# Substitutions in a nanobody against a Bacteroidota lipopolysaccharide-assembly protein

Target, the lipopolysaccharide-assembly protein from Bacteroidota: MRVLSIIVLLLTTGLTSCWPTSVSFNDTGSLHACLKHFQMDPLENSAPNAPINYPIELTEAIKSGIQNNTRLLLSGENTKPQVTITGKITNYVVSPIALQEGDNAAQNRLTVSATMDIYFDCPNDNYTHEMKVVSTRFADYNSSQDISSIESQLLSEINTQIVQDVINQILSNW

Starting nanobody (VHH), numbered sequentially along the chain: QVQLQESGGGLVQAGGSLRLSCAASGSISDDDIVGWYRQAPGKQREFVAISFDGFTNYAGSVKGRFTISRDNAKNTVYLQMNSLEPEDTAVYYCNVVKGNNEYWGQGTQVTVSA

A model of the two together, with the target as the first chain:
Amino acid sequence: MRVLSIIVLLLTTGLTSCWPTSVSFNDTGSLHACLKHFQMDPLENSAPNAPINYPIELTEAIKSGIQNNTRLLLSGENTKPQVTITGKITNYVVSPIALQEGDNAAQNRLTVSATMDIYFDCPNDNYTHEMKVVSTRFADYNSSQDISSIESQLLSEINTQIVQDVINQILSNW
Amino acid sequence: QVQLQESGGGLVQAGGSLRLSCAASGSISDDDIVGWYRQAPGKQREFVAISFDGFTNYAGSVKGRFTISRDNAKNTVYLQMNSLEPEDTAVYYCNVVKGNNEYWGQGTQVTVSA
């Protein structure tokens, strides 16, 4: 019993020691060769306070981010995508935040959450995979500012972060 | 197995042009994915350009200034870099994907002075 347990332990430690040697560059070597085209459905809106146009704006930001920062091309009319993205905006909330120091004016936080499913489908290469991105991102602003006057700037900051979460997940090594 | 060798890097002033070449030791066909990536000091490697199946795509920061091309008869991939900016300073890597196999060159330094 003890000798068998020692052998099993040694084998498991040997297998784990081989994994670190495969670390590579962050953004290109992780995509399977069959992944060439992507498509993204317009995001659904499940956040009652989100601006009416925000789902479309975030959808287009994600599409542009993928096309500008990965090798994936947006699928055309006659091309079948191997990567498909769907999702929804689940939260859009303004909340006050506590000051760390001093008597400065209070700050507010705009928080946006989105949940996306990313489907990889290359059946001829036995490559079929799903992953989920849950992204919750925020931008802070001075409570003396009217959010309606700065909302576009805040959403631009938030969208950049959400886009990076999606790209990082697409490029993750699995 | 394919080996890749980049050339054509160097020092150039802002606004100048360079042409990078990547010689492959094996054949390149139109359905192979060919690309260029770059890594600036202290930064992660980033996508620059890609070509496959008659399509091309570029990173937003280089679109309109850089052109990827290939000569499959010579097993060579090119990157024409025009209107270079100091922000383009990096090591440039050639990449070829054939089937399930991915190949990288060792890189060529491009330095753009103000």
């Amino acid at each position: 019993m003890r000798v068998l347990s020692i052998i099993v332990l040694l084998l498991t430690t040997g297998l784990t020691s081989c994994w670190p040697t495969s670390v590579s560059f962050n953004d290109t070597g992780s995509l399977h060769a069959c992944l060439k085209h992507f498509q993204m459905d317009p995001l659904e809106n499940s956040a009652p306070n989100a601006p009416i146009n925000y789902p479309i704006e975030l959808t287009e930001a994600i599409k542009s981010g993928i096309q500008n920062n990965t090798r994936l091309l947006l699928s055309g009319e006659n091309t079948k995508p191997q990567v498909t993205i769907t999702g929804k905006i689940t939260n859009y909330v303004v909340s006050p935040i506590a000051l760390q120091e001093g008597d400065n004016a209070a700050q507010n936080r705009l928080t946006v959450s989105a949940t996306m499913d990313i489907y990889f489908d290359c059946p001829n290469d036995n490559y079929t995979h799903e992953m989920k991105v849950v992204s919750t991102r925020f931008a802070d602003y001075n409570s003396s500012q009217d959010i309606s006057s700065i909302e576009s700037q805040l959403l631009s900051e938030i969208n950049t972060q959400i886009v990076q979460d999606v790209i990082n997940q697409i490029l993750s090594n699995w | 197995q394919v080996q890749l060798q980049e050339s054509g890097g160097g020092l150039v002033q802002a606004g100048g042009s360079l042409r990078l070449s990547c010689a492959a030791s094996g054949s390149i066909s139109d359905d192979d994915i060919v690309g260029w990536y770059r890594q600036a000091p202290g930064k992660q490697r980033e996508f620059v350009a890609i070509s496959f199946d008659g399509f091309t795509n570029y990173a937003g920061s280089v679109k309109g200034r850089f052109t990827i091309s290939r000569d499959n008869a010579k097993n060579t991939v090119y990157l024409q870099m025009n209107s270079l900016e100091p922000e383009d300073t990096a090591v440039y890597y050639c990449n070829v994907v054939k089937g399930n196999n991915e190949y990288w060159g060792q890189g060529t330094q491009v330095t753009v002075s103000a």

All structures and binding changes described here are computational predictions, not experimental observations.

1. The first variant, I33L, I50L and V97I, is predicted to be deleterious, so the starting design remains the running best. These positions lie in CDR1, CDR2 and CDR3, respectively. Originally, I33 rests against target A33, K36 and R71, I50 against target R71, and V97 against target A33. The substitutions preserve hydrophobicity but alter shape, which may spoil the fit; the variant cannot be placed reliably enough to tell.

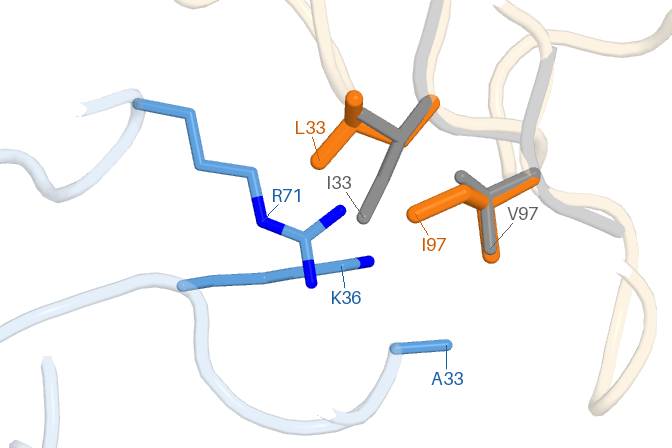
I33L and V97I overlaid on the earlier pose near target A33, K36 and R71, with old side chains gray, new ones orange and target residues blue. These views use one predicted model apiece and draw its polar contacts as dashes; the description keeps to bonds found in a majority of the models.

2. Combining I33V, F55L and N57D is predicted to be deleterious. In CDR2, F55 lies against target H37 and L73, while N57 hydrogen-bonds to the backbone of target Q67. Aspartate lacks asparagine's donor group, and the other substitutions shrink hydrophobic side chains. Either change could matter, but the new contacts are uncertain.

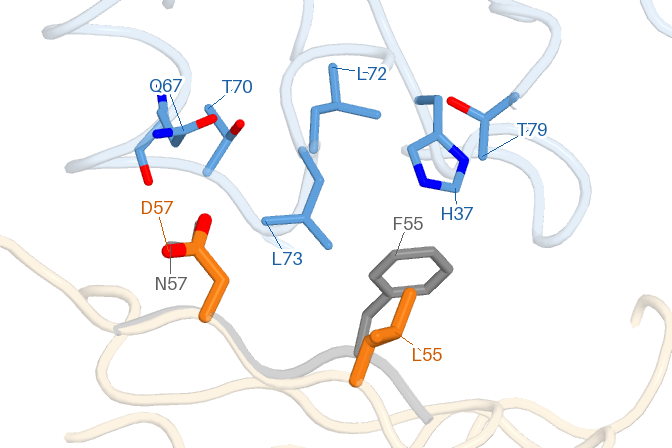
F55L and N57D overlaid on the earlier pose near target H37, Q67 and L73.

3. The prediction for F52W with D53E is deleterious. The CDR2 ring of F52 meets target K36, H37 and L73, and D53 forms a salt bridge with that lysine. Both replacements keep their chemical class but are larger. Crowding is plausible, although no dependable complex is available to show it.

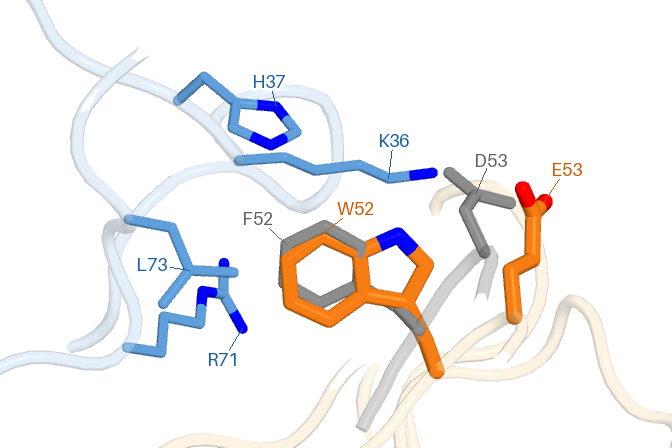
F52W and D53E beside target K36, H37, R71 and L73.

4. N57S and E102A together are predicted to be deleterious. Serine may be too short to reach the backbone of target Q67 as N57 does. E102, in CDR3, only grazes target T28 and G29, so alanine has little contact to lose there. The variant's binding mode is unresolved.

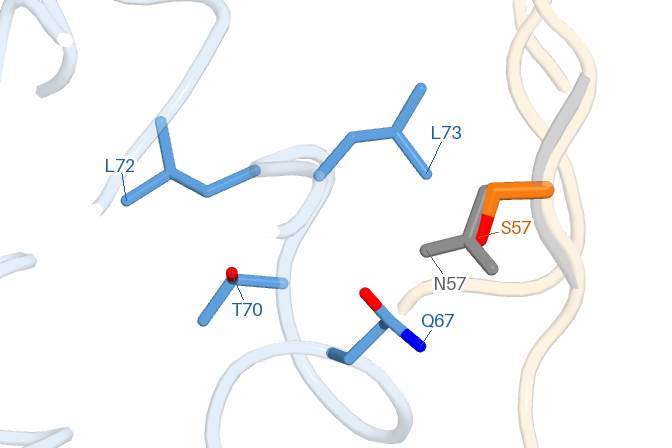
N57S overlaid on the earlier pose near target Q67, T70, L72 and L73.

5. A deleterious effect is predicted for D31N, Y58N and A59E. D31, in CDR1, makes a backbone hydrogen bond with target K36, which asparagine could in principle preserve. Y58 and A59 sit at the fringe, near target N68. These contacts do not explain the result, and the new ones cannot be assigned.

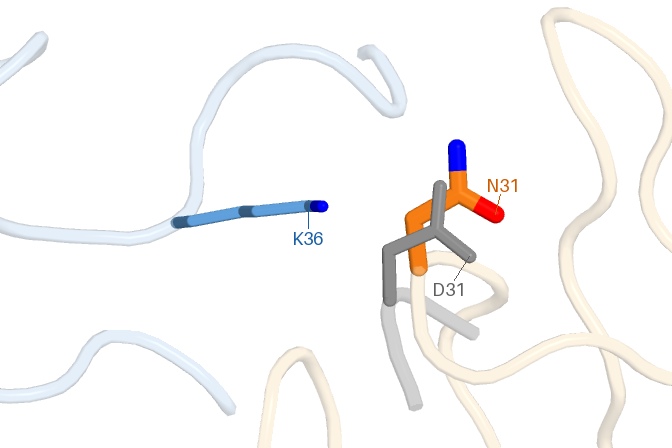
D31N beside target K36.

6. The variant carrying D31H, I33S and F55L is predicted to be deleterious. Serine removes much of the nonpolar surface that I33 offers target A33, K36 and R71, while leucine removes the ring beside target H37. Without a trustworthy placement, lost packing is only a possible cause.

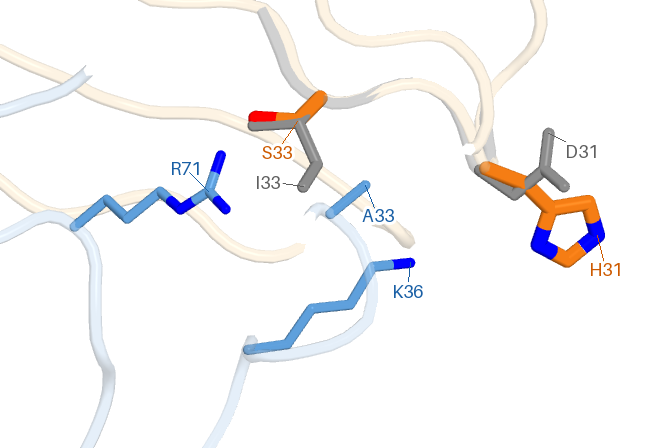
I33S and D31H overlaid on the earlier pose near target A33, K36 and R71.

7. F55E, N57D and N100K are predicted to be deleterious as a set. The first two put negative charges where neutral side chains met target L73, and burying charge against leucine is usually costly. The CDR3 lysine might pair with nearby target D125, but no reliable structure supports this.

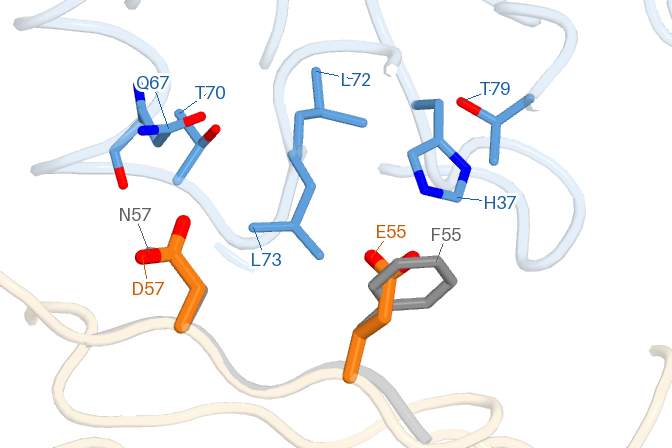
N57D and F55E overlaid on the earlier pose near target H37, Q67 and L73.

8. For D31Y, F52W and F55L, the predicted effect is deleterious. Both phenylalanines originally cover target H37 and L73. Enlarging one and trimming the other may disturb their joint fit, while tyrosine adds bulk near target K36. Where the new side chains settle is unclear.

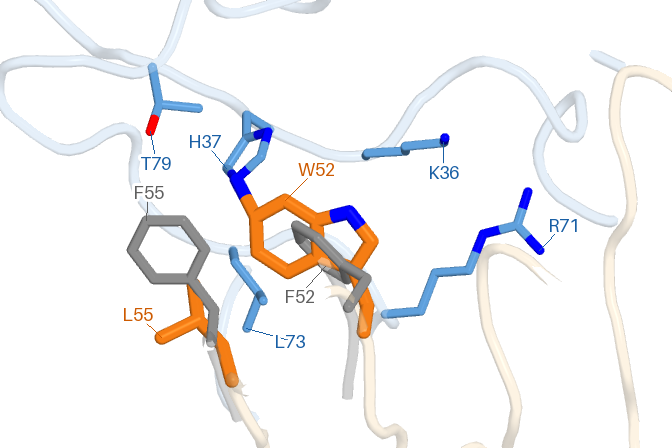
F52W and F55L beside target K36, H37 and L73.

9. Introducing F52Y, N57F and Y58R is predicted to be deleterious. Tyrosine keeps the ring that faces target H37, but phenylalanine at position 57 has no side-chain group to bond with the backbone of target Q67. Arginine adds charge at the fringe. The complex is too uncertain to separate these effects.

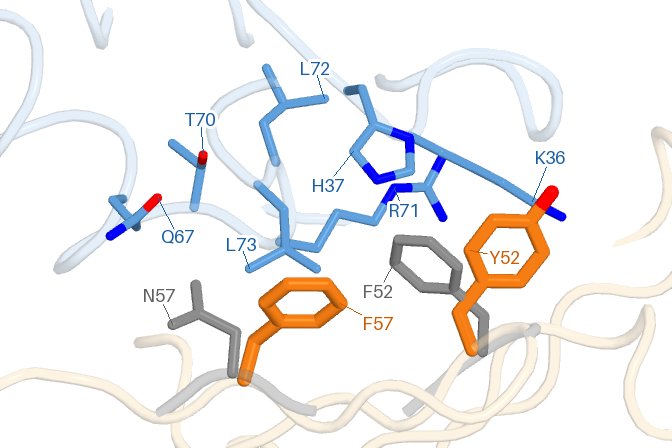
F52Y and N57F overlaid on the earlier pose near target K36, H37, Q67 and L73.

10. The pair D53N and G99A is predicted to be deleterious. Neutralizing D53 removes the charge needed for its salt bridge to target K36. G99 only brushes target A33, but alanine could restrict the CDR3 backbone. Neither explanation can be checked against a well-defined complex.

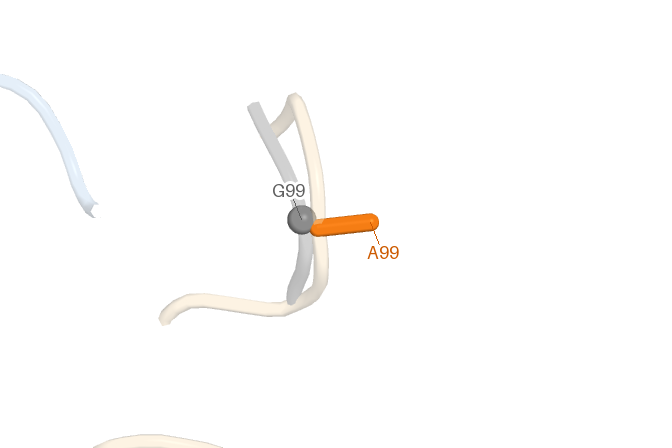
G99A overlaid on the earlier pose, with no target residue close enough to be drawn.

11. D31L with N57F is predicted to be deleterious. Hydrophobic residues replace two polar ones that hydrogen-bond with target K36 and Q67. The new arrangement is unresolved, but losing the amide at position 57 is a possible cost shared with variants 2, 4, 7 and 9.

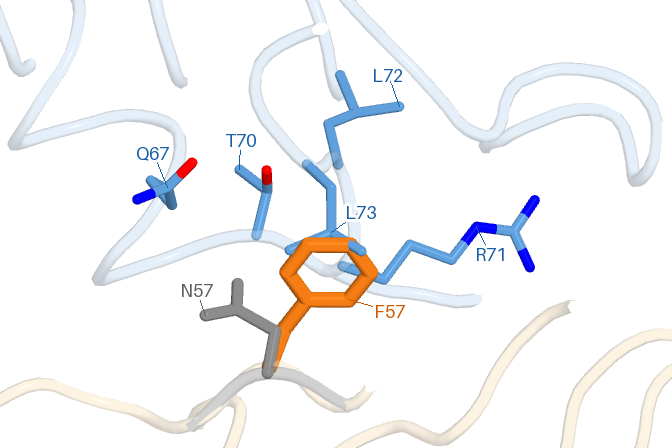
N57F overlaid on the earlier pose near target Q67, T70 and L73.

12. The prediction for I33V, F52D and N57D is deleterious. Aspartate at position 52 might attract target K36, but it gives up the ring that also covers target H37 and L73. Two new carboxylates near that leucine are probably unfavorable, though the variant has no dependable placement.

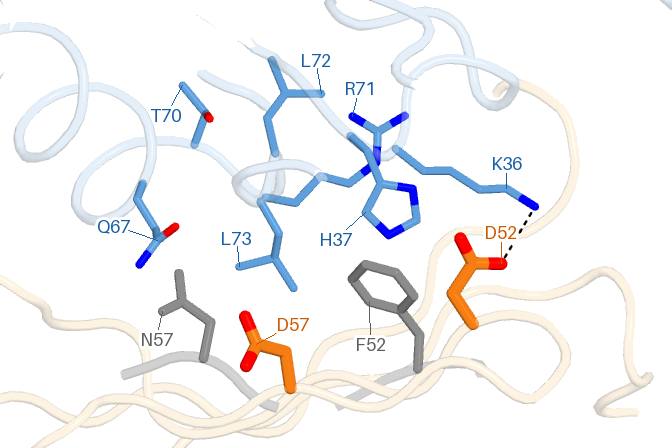
F52D and N57D beside target K36, H37, Q67 and L73.

13. F52Y, Y58H and E102Y are predicted to be strongly beneficial, and this variant becomes the running best. Y52 retains the ring contacts and adds hydrogen bonds to target H37 and the backbone of target K36. Where E102 scarcely reached the surface, Y102 lies against target A33 and hydrogen-bonds to target R71 and the backbone of target L31. H58 stays peripheral. Elsewhere, binder K63 and N100 gain hydrogen bonds to target N68 and D125, respectively, while D53 loses its salt bridge. Tyrosine's combination of ring and hydroxyl plausibly suits both sites, but no substitution is tested alone.

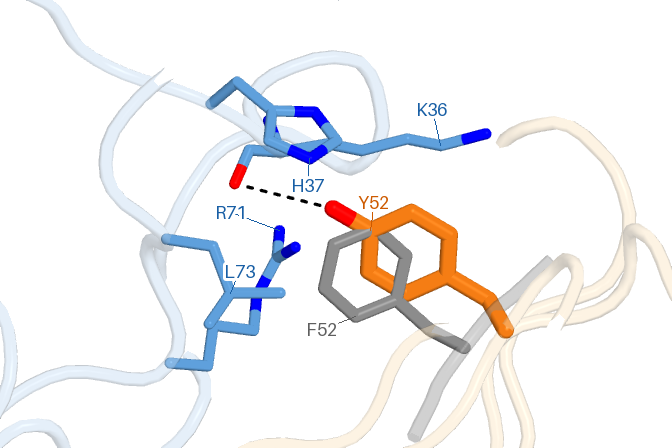
F52Y beside target K36, H37, R71 and L73.

14. Against this running best, I33Q, Y52Q and H58Q are predicted to be deleterious and are not kept. Q33 gains a hydrogen bond to the backbone of target R71, and Q58 remains marginal. However, Q52 only skims target K36, H37 and L73, and the unchanged F55 loses contact with target H37, L73 and T79. The lost aromatic packing appears to outweigh the contacts gained.

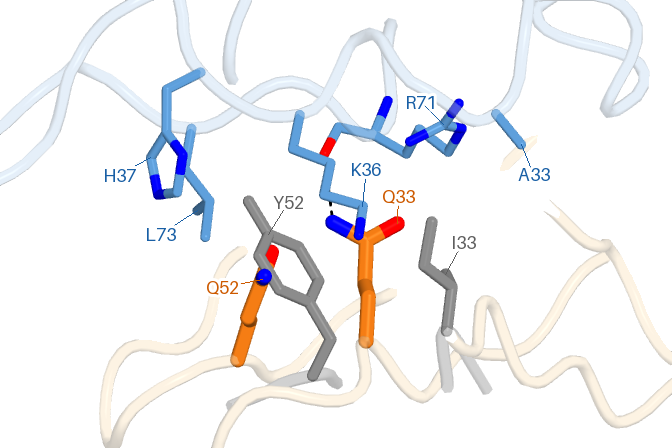
Y52Q and I33Q beside target A33, K36, H37, R71 and L73.

15. A strongly beneficial effect is predicted for I33L with F55V, and both join the running best. Binder residue 33 shifts from target K36 to R71, whose long side chain offers nonpolar surface. V55 keeps the contact with target L73 but gives up H37 and T79, while binder Y102 gains contact with target G29. Y52 loses its hydrogen bonds, suggesting that they are dispensable. The new shapes may seat the nanobody better, but the contacts alone do not explain so large a gain.

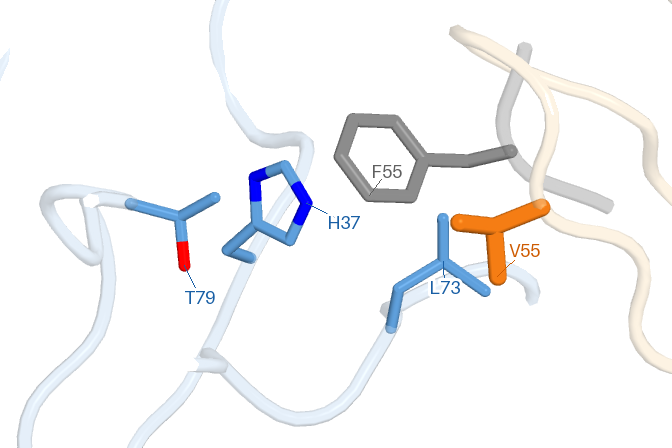
F55V beside target H37, L73 and T79.

16. L33V, H58Y and Y102E are predicted to be strongly deleterious, leaving the running best unchanged. Valine shortens the side chain facing target R71, and the other substitutions restore starting residues. Glutamate probably cannot reproduce the fit of Y102 among target G29, L31, A33 and R71. That loss is a likely contributor, although it is not isolated and the new complex is poorly defined.

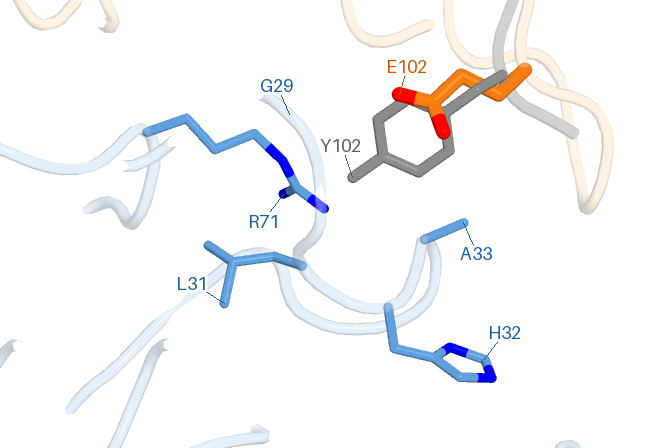
Y102E overlaid on the earlier pose near target G29, L31, H32, A33 and R71.

The best design overall is variant 15, which carries I33L, F52Y, F55V, Y58H and E102Y. It is predicted to be far better than the starting design, and its interface is modelled with confidence.

Final sequence: QVQLQESGGGLVQAGGSLRLSCAASGSISDDDLVGWYRQAPGKQREFVAISYDGVTNHAGSVKGRFTISRDNAKNTVYLQMNSLEPEDTAVYYCNVVKGNNYYWGQGTQVTVSA

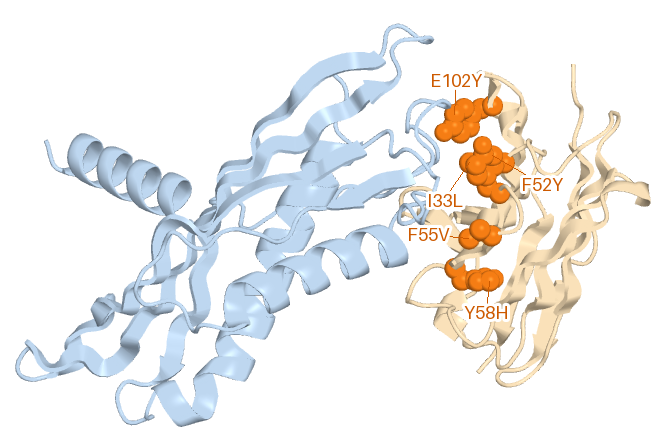
The final complex, with the target pale blue, the binder pale orange and side chains that differ from the start shown as orange spheres.

For this target, the predictions favor aliphatic side chains at binder positions 33 and 50 against target R71, at 55 against target L73, and at 97 against target A33. Shape seems to matter as much as hydrophobicity, and the favored set is L33, I50, V55 and V97. They also favor tyrosine at position 52, covering target K36, H37 and L73, and at 102, where it both packs and hydrogen-bonds.

Around these, binder N57, K63 and N100 supply polar side chains for hydrogen bonds with target Q67, N68 and D125, respectively. Binder framework residues Y37, Q44, R45, F47 and W104 engage the target loop from N26 to G29, although none is varied here.

The predictions disfavor variants that replace N57, put acidic residues near target L73, remove the ring at position 52 or enlarge it to tryptophan, or return Y102 to glutamate. Each of these preferences comes from combined substitutions and may depend on context: I33L and F52Y each appear in both deleterious and beneficial variants.